# Designing a minibinder against a Sneathiella Mov34/MPN/PAD-1 family protein

The target was a Mov34/MPN/PAD-1 family protein from Sneathiella, possibly a single domain of it. The binding site spanned a helix and nearby loop and strand residues, mixing hydrophobic and charged side chains.

Target sequence: MIKLVLQDRDLAALADHAAACWPEEACALLVGQEGPGGERRVLRVEVSRNIAEDRTRFFEIDPGLRIRLERELRGQEHCIIGVWHSHPGGPAAPSDADARMVIERQFIWLISAVQDGKVVETNAFSPSPTYGFDPTTLTIITGD

Starting sequence of the 63-residue binder: MLYVFPIGNEDDVDIYLYIHDGKLRVYYVTDEKGIFYVELPANPDNLNEKIAKGIAMVIEKAR

Folding the sequences together gives this model.
């Protein structure tokens, strides 16, 4: 079973970004590494502008951010391990649109529900081998 | 939809393509000069032509 480990300070940073973008979808990339037993550890989050045309219903990561990170992380132990986005007024679960957007099947998707500009729930998911998503265990740790 | 493809890697230069909503961006990326891109209208019928043109344009922009 895949497990995602995220520090509470990174979750707070994502929540701040979600609040700043509300009522539009916010998004970010997750940088980390694979740990013992297939555990994925987020080492930092990289918030992105949402460059989708309809930002209230869709998200799209800024390609400039993706490119900068790919070049920075080349040859290192760390890599992009996932993507986060917010659902303003929607559930902390993938939509049909999210399922159709899957390209990197190894990415973990972290999704936050936002109500009135505040994150109220965050869950993690992994793309299924066929279609859709399976829940992934999310563990929030204190950043010491 | 994001399609970021590294299609060149010579002399620490990478070229990436980003295709979205009838537009093509061609990124030219180096450690020395940073990130340059050009953006062209494109569709499936003319994409190969636009890629070739975009690469030429972004290389010139980065000089």
């Amino acid at each position: 079973m895949i497990k995602l480990v995220l520090q509470d300070r990174d979750l707070a940073a994502l929540a701040d970004h979600a609040a700043a973008c509300w009522p539009e979808e916010a998004c970010a990339l997750l940088v980390g590494q694979e740990g013992p037993g297939g555990e994925r550890r987020v080492l930092r989050v990289e918030v992105s502008r949402n460059i989708a045309e309809d930002r209230t219903r869709f998200f799209e990561i800024d390609p400039g951010l993706r490119i900068r990170l790919e070049r920075e992380l080349r040859g290192q132990e760390h890599c992009i391990i996932g993507v986060w986005h917010s659902h303003p007024g929607g559930p902390a679960a993938p939509s049909d649109a999210d399922a159709r957007m899957v390209i990197e099947r190894q990415f973990i998707w972290l999704i936050s529900a936002v109500q009135d500009g505040k994150v109220v729930e965050t869950n993690a998911f992994s793309p299924s081998p066929t279609y859709g998503f399976d829940p992934t265990t999310l563990t929030i740790i204190t950043g010491d | 939809m994001l399609y970021v493809f590294p299609i060149g890697n010579e002399d620490d230069v990478d070229i990436y393509l980003y295709i979205h909503d009838g537009k093509l961006r061609v990124y030219y990326v180096t450690d020395e000069k940073g990130i340059f891109y050009v953006e062209l209208p494109a569709n499936p019928d003319n994409l190969n032509e636009k890629i070739a043109k975009g690469i030429a344009m972004v290389i010139e922009k980065a000089r």

All structures and effects on binding came from computational predictions of the interface, and none was measured. Each round mutated the binder, working from the best design so far.

## Round 1

Mutating Tyr16 to Trp and Asp21 to Asn gave a better predicted binder, and both mutations were kept. The starting design could not be placed reliably on the target. Now Trp16, on the binder's second strand, lay against the target's helical Ile67 and Glu70, while loop residue Asn21 made no consistent contact. The broad indole ring may have anchored the binder, although it was not tested alone.

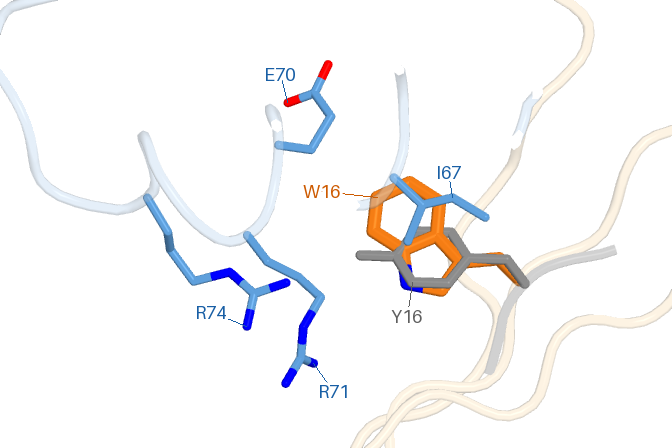
Tyr16 to Trp, with the old side chain gray, the new one orange, and target Ile67, Glu70, Arg71 and Arg74 blue. Only one of the repeated predictions is pictured each time, with dashes for its possible hydrogen bonds; the text counts only contacts that most of the models share.

## Round 2

Tyr3 to Phe with Tyr18 to Met was predicted to be very harmful, and the pair was discarded. Loop residue Tyr3 had lacked a stable partner, but Tyr18, on the second strand, had touched target Ile51 and Pro63 and hydrogen-bonded to Glu60. The variant had no dependable binding mode, plausibly because methionine lacks tyrosine's ring and hydroxyl.

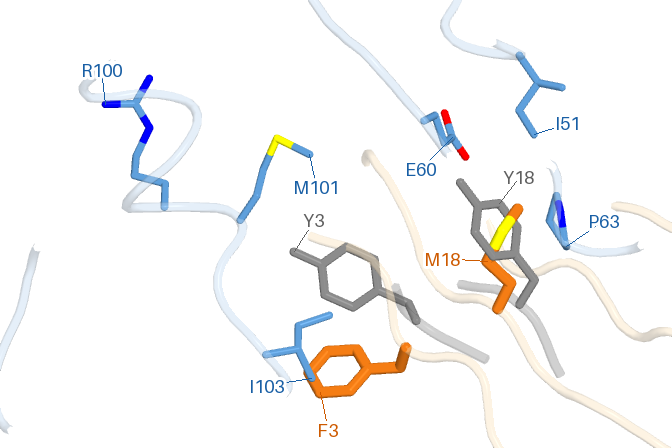
Tyr18 to Met and Tyr3 to Phe, with target Ile51, Glu60, Pro63 and Met101.

## Round 3

Changing Leu2 to Lys and Tyr27 to Trp was expected to reduce affinity sharply, so neither was retained. Leu2, in the N-terminal loop, had rested against target Ile61 and Arg66, and Tyr27, on the third strand, against target Pro63, Gly64 and Ile67. The binder's placement became uncertain. Lysine may have been repelled by Arg66, or tryptophan may have crowded the helix.

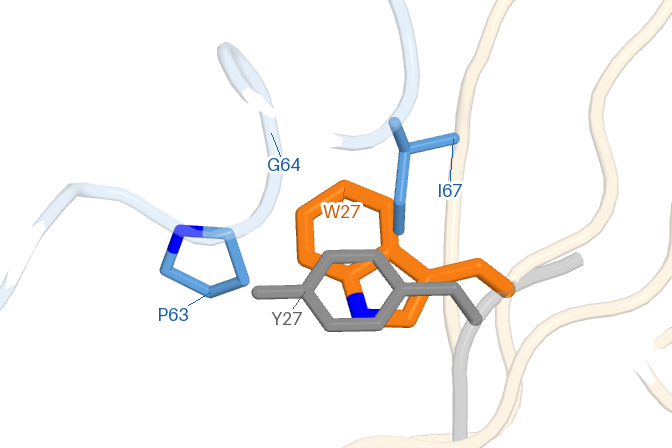
Tyr27 to Trp, with target Pro63, Gly64 and Ile67.

## Round 4

Ile35 to Leu was computed to be favorable and was carried forward. On the fourth strand, isoleucine had only grazed target Gly64, whereas leucine nestled against both Gly64 and Ile67. Glycine leaves an opening on a helix surface, and leucine, which branches farther from the backbone, probably fitted it better.

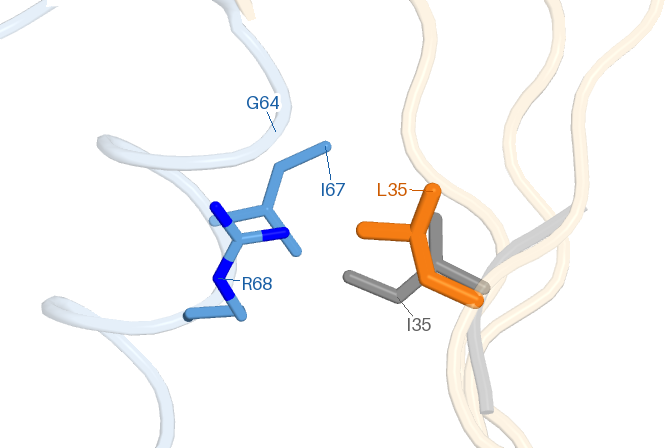
Ile35 to Leu, with target Gly64, Ile67 and Arg68.

## Round 5

Together, Asp14 to Ala, Thr30 to Ala and Leu35 to Asn made a far poorer predicted binder, which was rejected. Asp14, on the second strand, had formed salt bridges with target Arg71 and Arg74, and loop residue Thr30 had brushed Arg71. No reliable complex emerged. Removing the acid, or placing a polar amide where Leu35 had covered target Gly64 and Ile67, could have been responsible.

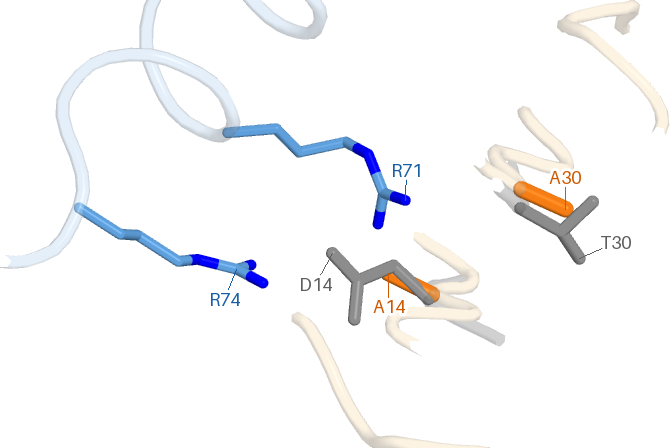
Asp14 to Ala and Thr30 to Ala, overlaid on the earlier pose, with target Arg71 and Arg74.

## Round 6

The single mutation Asp14 to Glu was expected to enhance affinity and was adopted. Both acids paired with target Arg71 and Arg74, so the contacts alone did not explain the gain. Glutamate's extra methylene may have allowed better salt-bridge geometry.

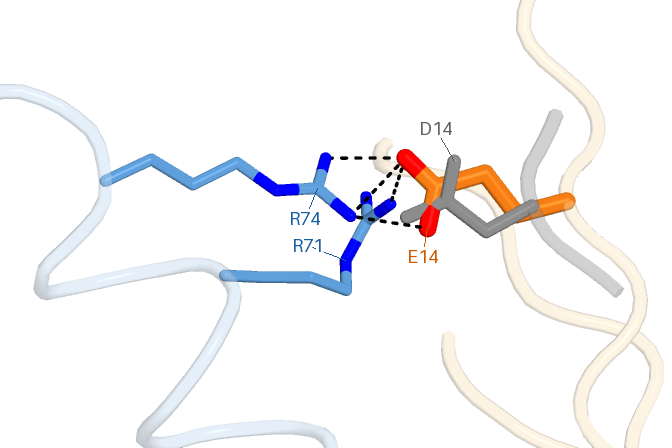
Asp14 to Glu, with target Arg71 and Arg74.

## Round 7

A variant combining Leu2 to Trp, Trp16 to Phe and Tyr18 to Glu was expected to be a much weaker binder and was dropped. Leu2 had contacted target Arg66, Trp16 had covered target Ile67, Glu70 and Arg71, and Tyr18 had engaged target Glu60 and Pro63. The variant could not be positioned with confidence. Possible causes were crowding at position 2, a smaller ring at 16, and repulsion between binder Glu18 and target Glu60.

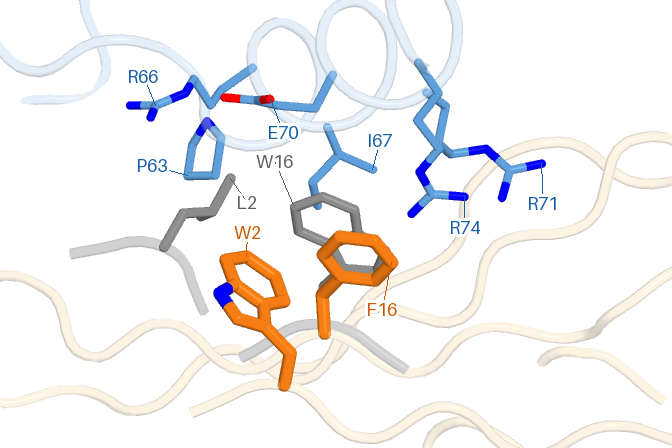
Trp16 to Phe and Leu2 to Trp, overlaid on the earlier pose, with target Arg66, Ile67, Glu70 and Arg71.

## Round 8

Tyr3 to Arg plus Val4 to Pro was predicted to be helpful, and both joined the best design so far. Previously, Tyr3 had made no lasting contact and Val4 had only skimmed target Arg74. Arg3 formed a salt bridge with target Glu104, despite lying against the like-charged Arg66, and Pro4 settled onto target Pro63, Arg66 and Ile67. Binder Met1 also gained target Ile61, while Leu2 lost target Arg66. Proline may have stiffened the loop usefully, but its contribution was not isolated.

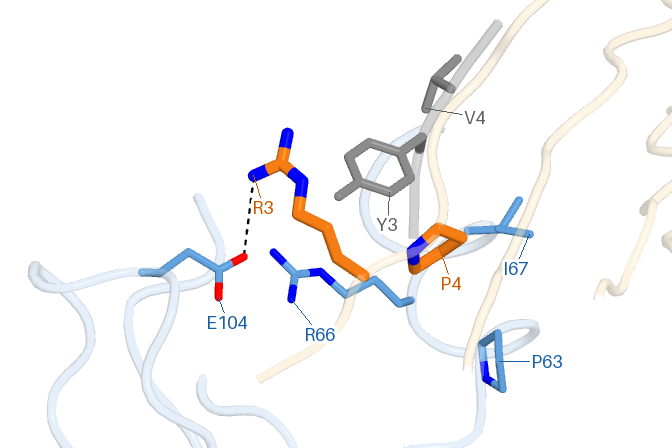
Val4 to Pro and Tyr3 to Arg, with the old binder overlaid on the new pose beside target Pro63, Arg66, Ile67 and Glu104.

## Round 9

Mutating Tyr18 to Ala was computed to be highly unfavorable, so tyrosine stayed. Alanine still touched target Pro63 but lost the packing and hydrogen bond with Glu60. The salt bridge from binder Lys23 to target Glu53 also disappeared, suggesting that tyrosine steadied this whole edge of the interface.

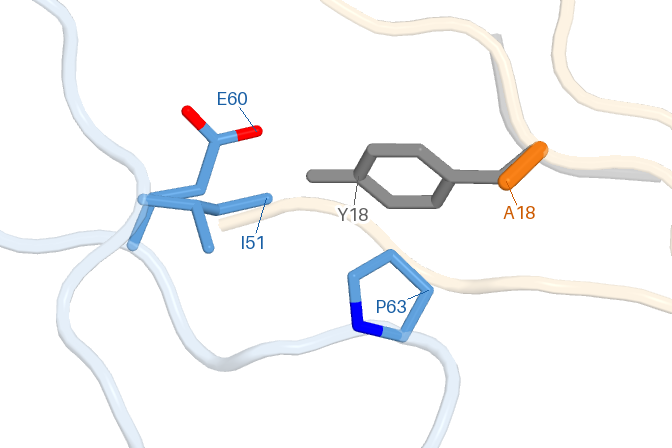
Tyr18 to Ala, with target Ile51, Glu60 and Pro63.

## Round 10

Pairing Glu14 to Arg with Leu35 to Ile was expected to reduce affinity greatly, and neither was kept. Arg14 exchanged salt bridges to target Arg71 and Arg74 for likely repulsion from Arg71. Ile35 retained target Arg68 but lost Gly64 and Ile67. Binder Val29 and Asp31 also disengaged from target Ile67 and Arg71, respectively, and a new backbone hydrogen bond from binder Val13 to Arg71 apparently could not compensate.

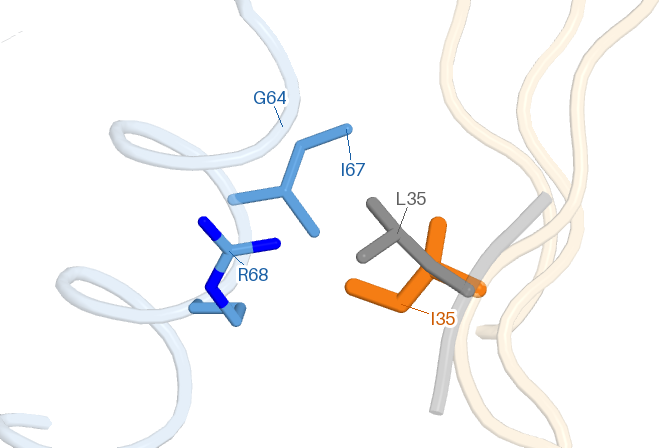
Leu35 to Ile, with target Gly64, Ile67 and Arg68.

## Round 11

Arg3 to Tyr, Pro4 to Val and Trp16 to Tyr produced a poorer predicted binder, and these reversions were discarded. Positions 3 and 4 lost their hold, and Met1 left target Ile61, Val83 and Met101, although Leu2 gained target Ile67. Tyr16 kept target Ile67 but traded Glu70 packing for a hydrogen bond to Arg74. Release of the N-terminus probably contributed to the decline.

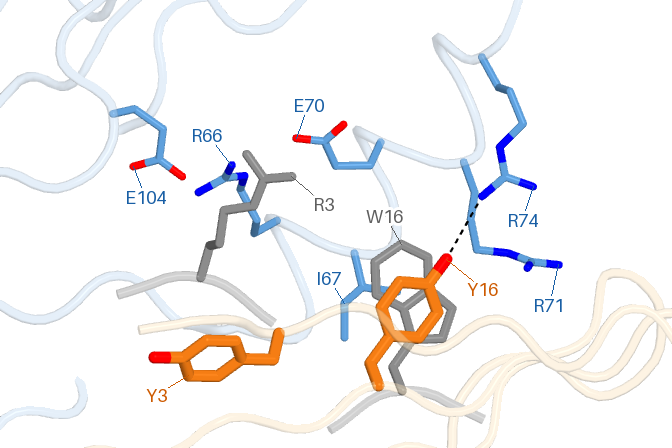
Trp16 to Tyr and Arg3 to Tyr, with target Arg66, Ile67, Glu70, Arg74 and Glu104.

## Round 12

With His20 to Arg, Thr30 to Ser and Arg63 to Gln, the design was expected to be a stronger binder, and all three were retained. On the second strand, Arg20 replaced histidine's hydrogen bond to target Glu60 with a salt bridge. Ser30, like threonine, only brushed target Arg71, and binder position 63 remained without a regular partner. The new charge pair was the likeliest explanation, though it was not tested separately.

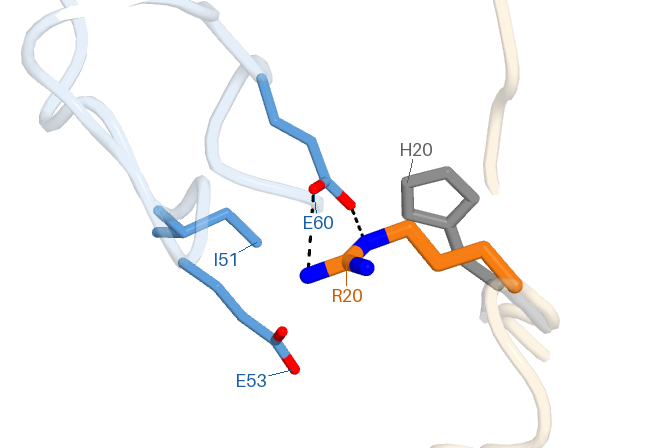
His20 to Arg, with target Ile51, Glu53 and Glu60.

## Round 13

The loop mutations Leu2 to Pro and Asp11 to Gly were computed to be favorable and were carried forward. Leu2 had grazed target Ile103, and Pro2 lightly touched target Met101 as well. Neither residue at position 11 engaged the target consistently. These faint contacts did not explain the gain, which may have reflected loop conformation.

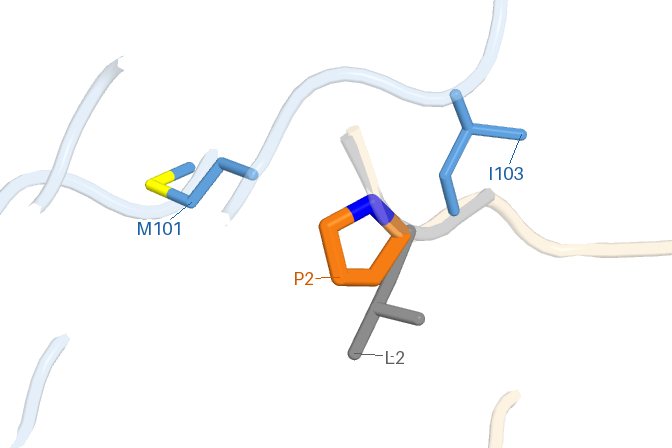
Leu2 to Pro, with target Met101 and Ile103.

## Round 14

Asp12 to Arg alongside Val29 to Leu was predicted to be harmful, and both were set aside. Loop position 12 skimmed target Arg71 before and after. On the third strand, Leu29 kept target Arg71 but lost Ile67, and binder Glu14 stopped packing against Arg71. Leucine may have fitted less well, or the added positive charge may have suited this basic patch poorly.

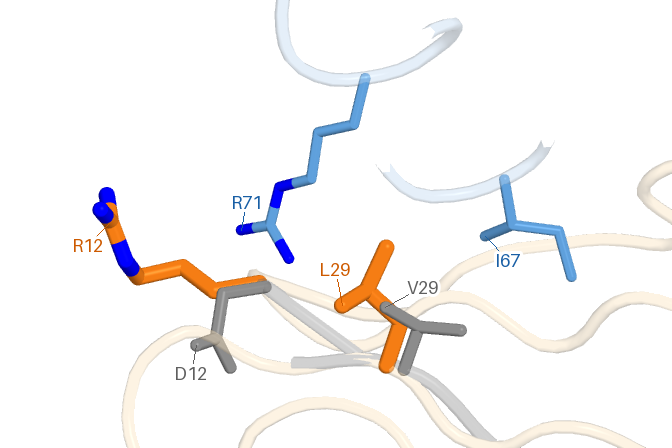
Val29 to Leu and Asp12 to Arg, with target Ile67 and Arg71.

## Round 15

Changing Tyr18 to Phe and Arg20 to Lys was expected to reduce affinity, leaving the best design so far unchanged. Phe18 lay against target Ile51, Glu60 and Pro63 but could not hydrogen-bond to Glu60, while Lys20 preserved the salt bridge. Binder Met1 also lost a backbone hydrogen bond to target Glu104. The missing hydroxyl was a plausible cause, though lysine could have contributed.

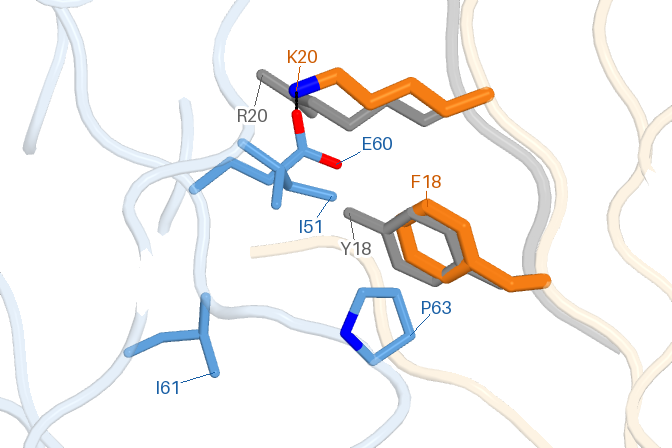
Tyr18 to Phe and Arg20 to Lys, with target Ile51, Glu60, Ile61 and Pro63.

## Round 16

Pro2 to Gly, Arg3 to Gln and Tyr18 to Phe yielded a poorer predicted binder, which was not kept. Gln3 replaced a like-charge contact with a hydrogen bond to target Arg66, but Phe18 again lacked the hydrogen bond to target Glu60. Gly2 grazed only target Ile103, and Met1 lost target Ile61, Val83 and Glu104. A more flexible N-terminus may have compounded the loss of the hydroxyl.

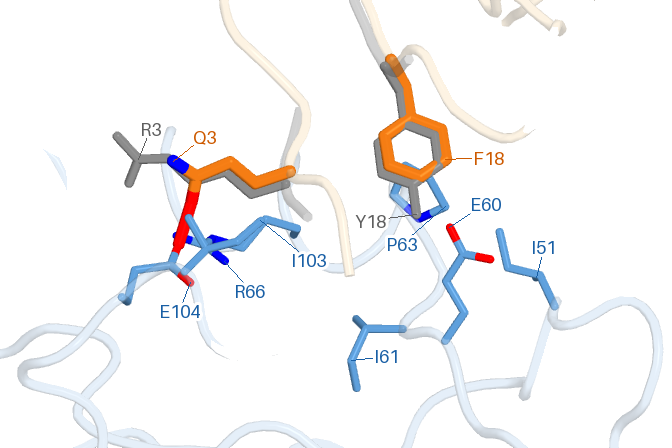
Tyr18 to Phe and Arg3 to Gln, with target Glu60, Pro63, Arg66 and Glu104.

## The resulting design

The best design overall came from round 13. It was a far better predicted binder than the start, with a confidently modelled interface. Its new residues were Pro2, Arg3, Pro4, Gly11, Glu14, Trp16, Arg20, Asn21, Ser30, Leu35 and Gln63.

Final sequence: MPRPFPIGNEGDVEIWLYIRNGKLRVYYVSDEKGLFYVELPANPDNLNEKIAKGIAMVIEKAQ

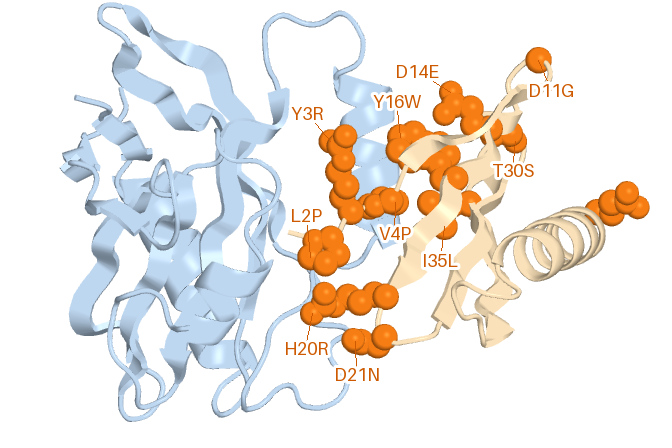
The final complex, with the target pale blue, the binder pale orange, and side chains differing from the start as orange spheres.

## What this target wants from a binder

The predictions favored close hydrophobic cover of the target helix around Pro63, Gly64 and Ile67. The binder supplied it through aromatic Trp16 and Tyr27 and aliphatic Pro4, Val29 and Leu35. Shape mattered, since even the isomer isoleucine fared worse at position 35.

Around that core, they favored complementary polar groups. Binder Glu14 paired with target Arg71 and Arg74, binder Asp31 with Arg71, and binder Arg20 and Lys23 with target Glu60 and Glu53, respectively. Tyr18 offered a ring for target Pro63 and a hydroxyl for Glu60. A proline-rich N-terminus held Met1 against target Ile61, Val83 and Met101, with backbone hydrogen bonds to Met101 and Glu104. Arg3 remained against target Arg66, without its earlier salt bridge.

The predictions disfavored replacing binder Tyr18, removing or reversing the charge at 14, shrinking Trp16, enlarging residues 27 or 29, making 35 polar, and losing the N-terminal prolines. Most of these warnings came from combined mutations, so the firmest lessons were the individually tested preferences for Glu14, Tyr18 and Leu35.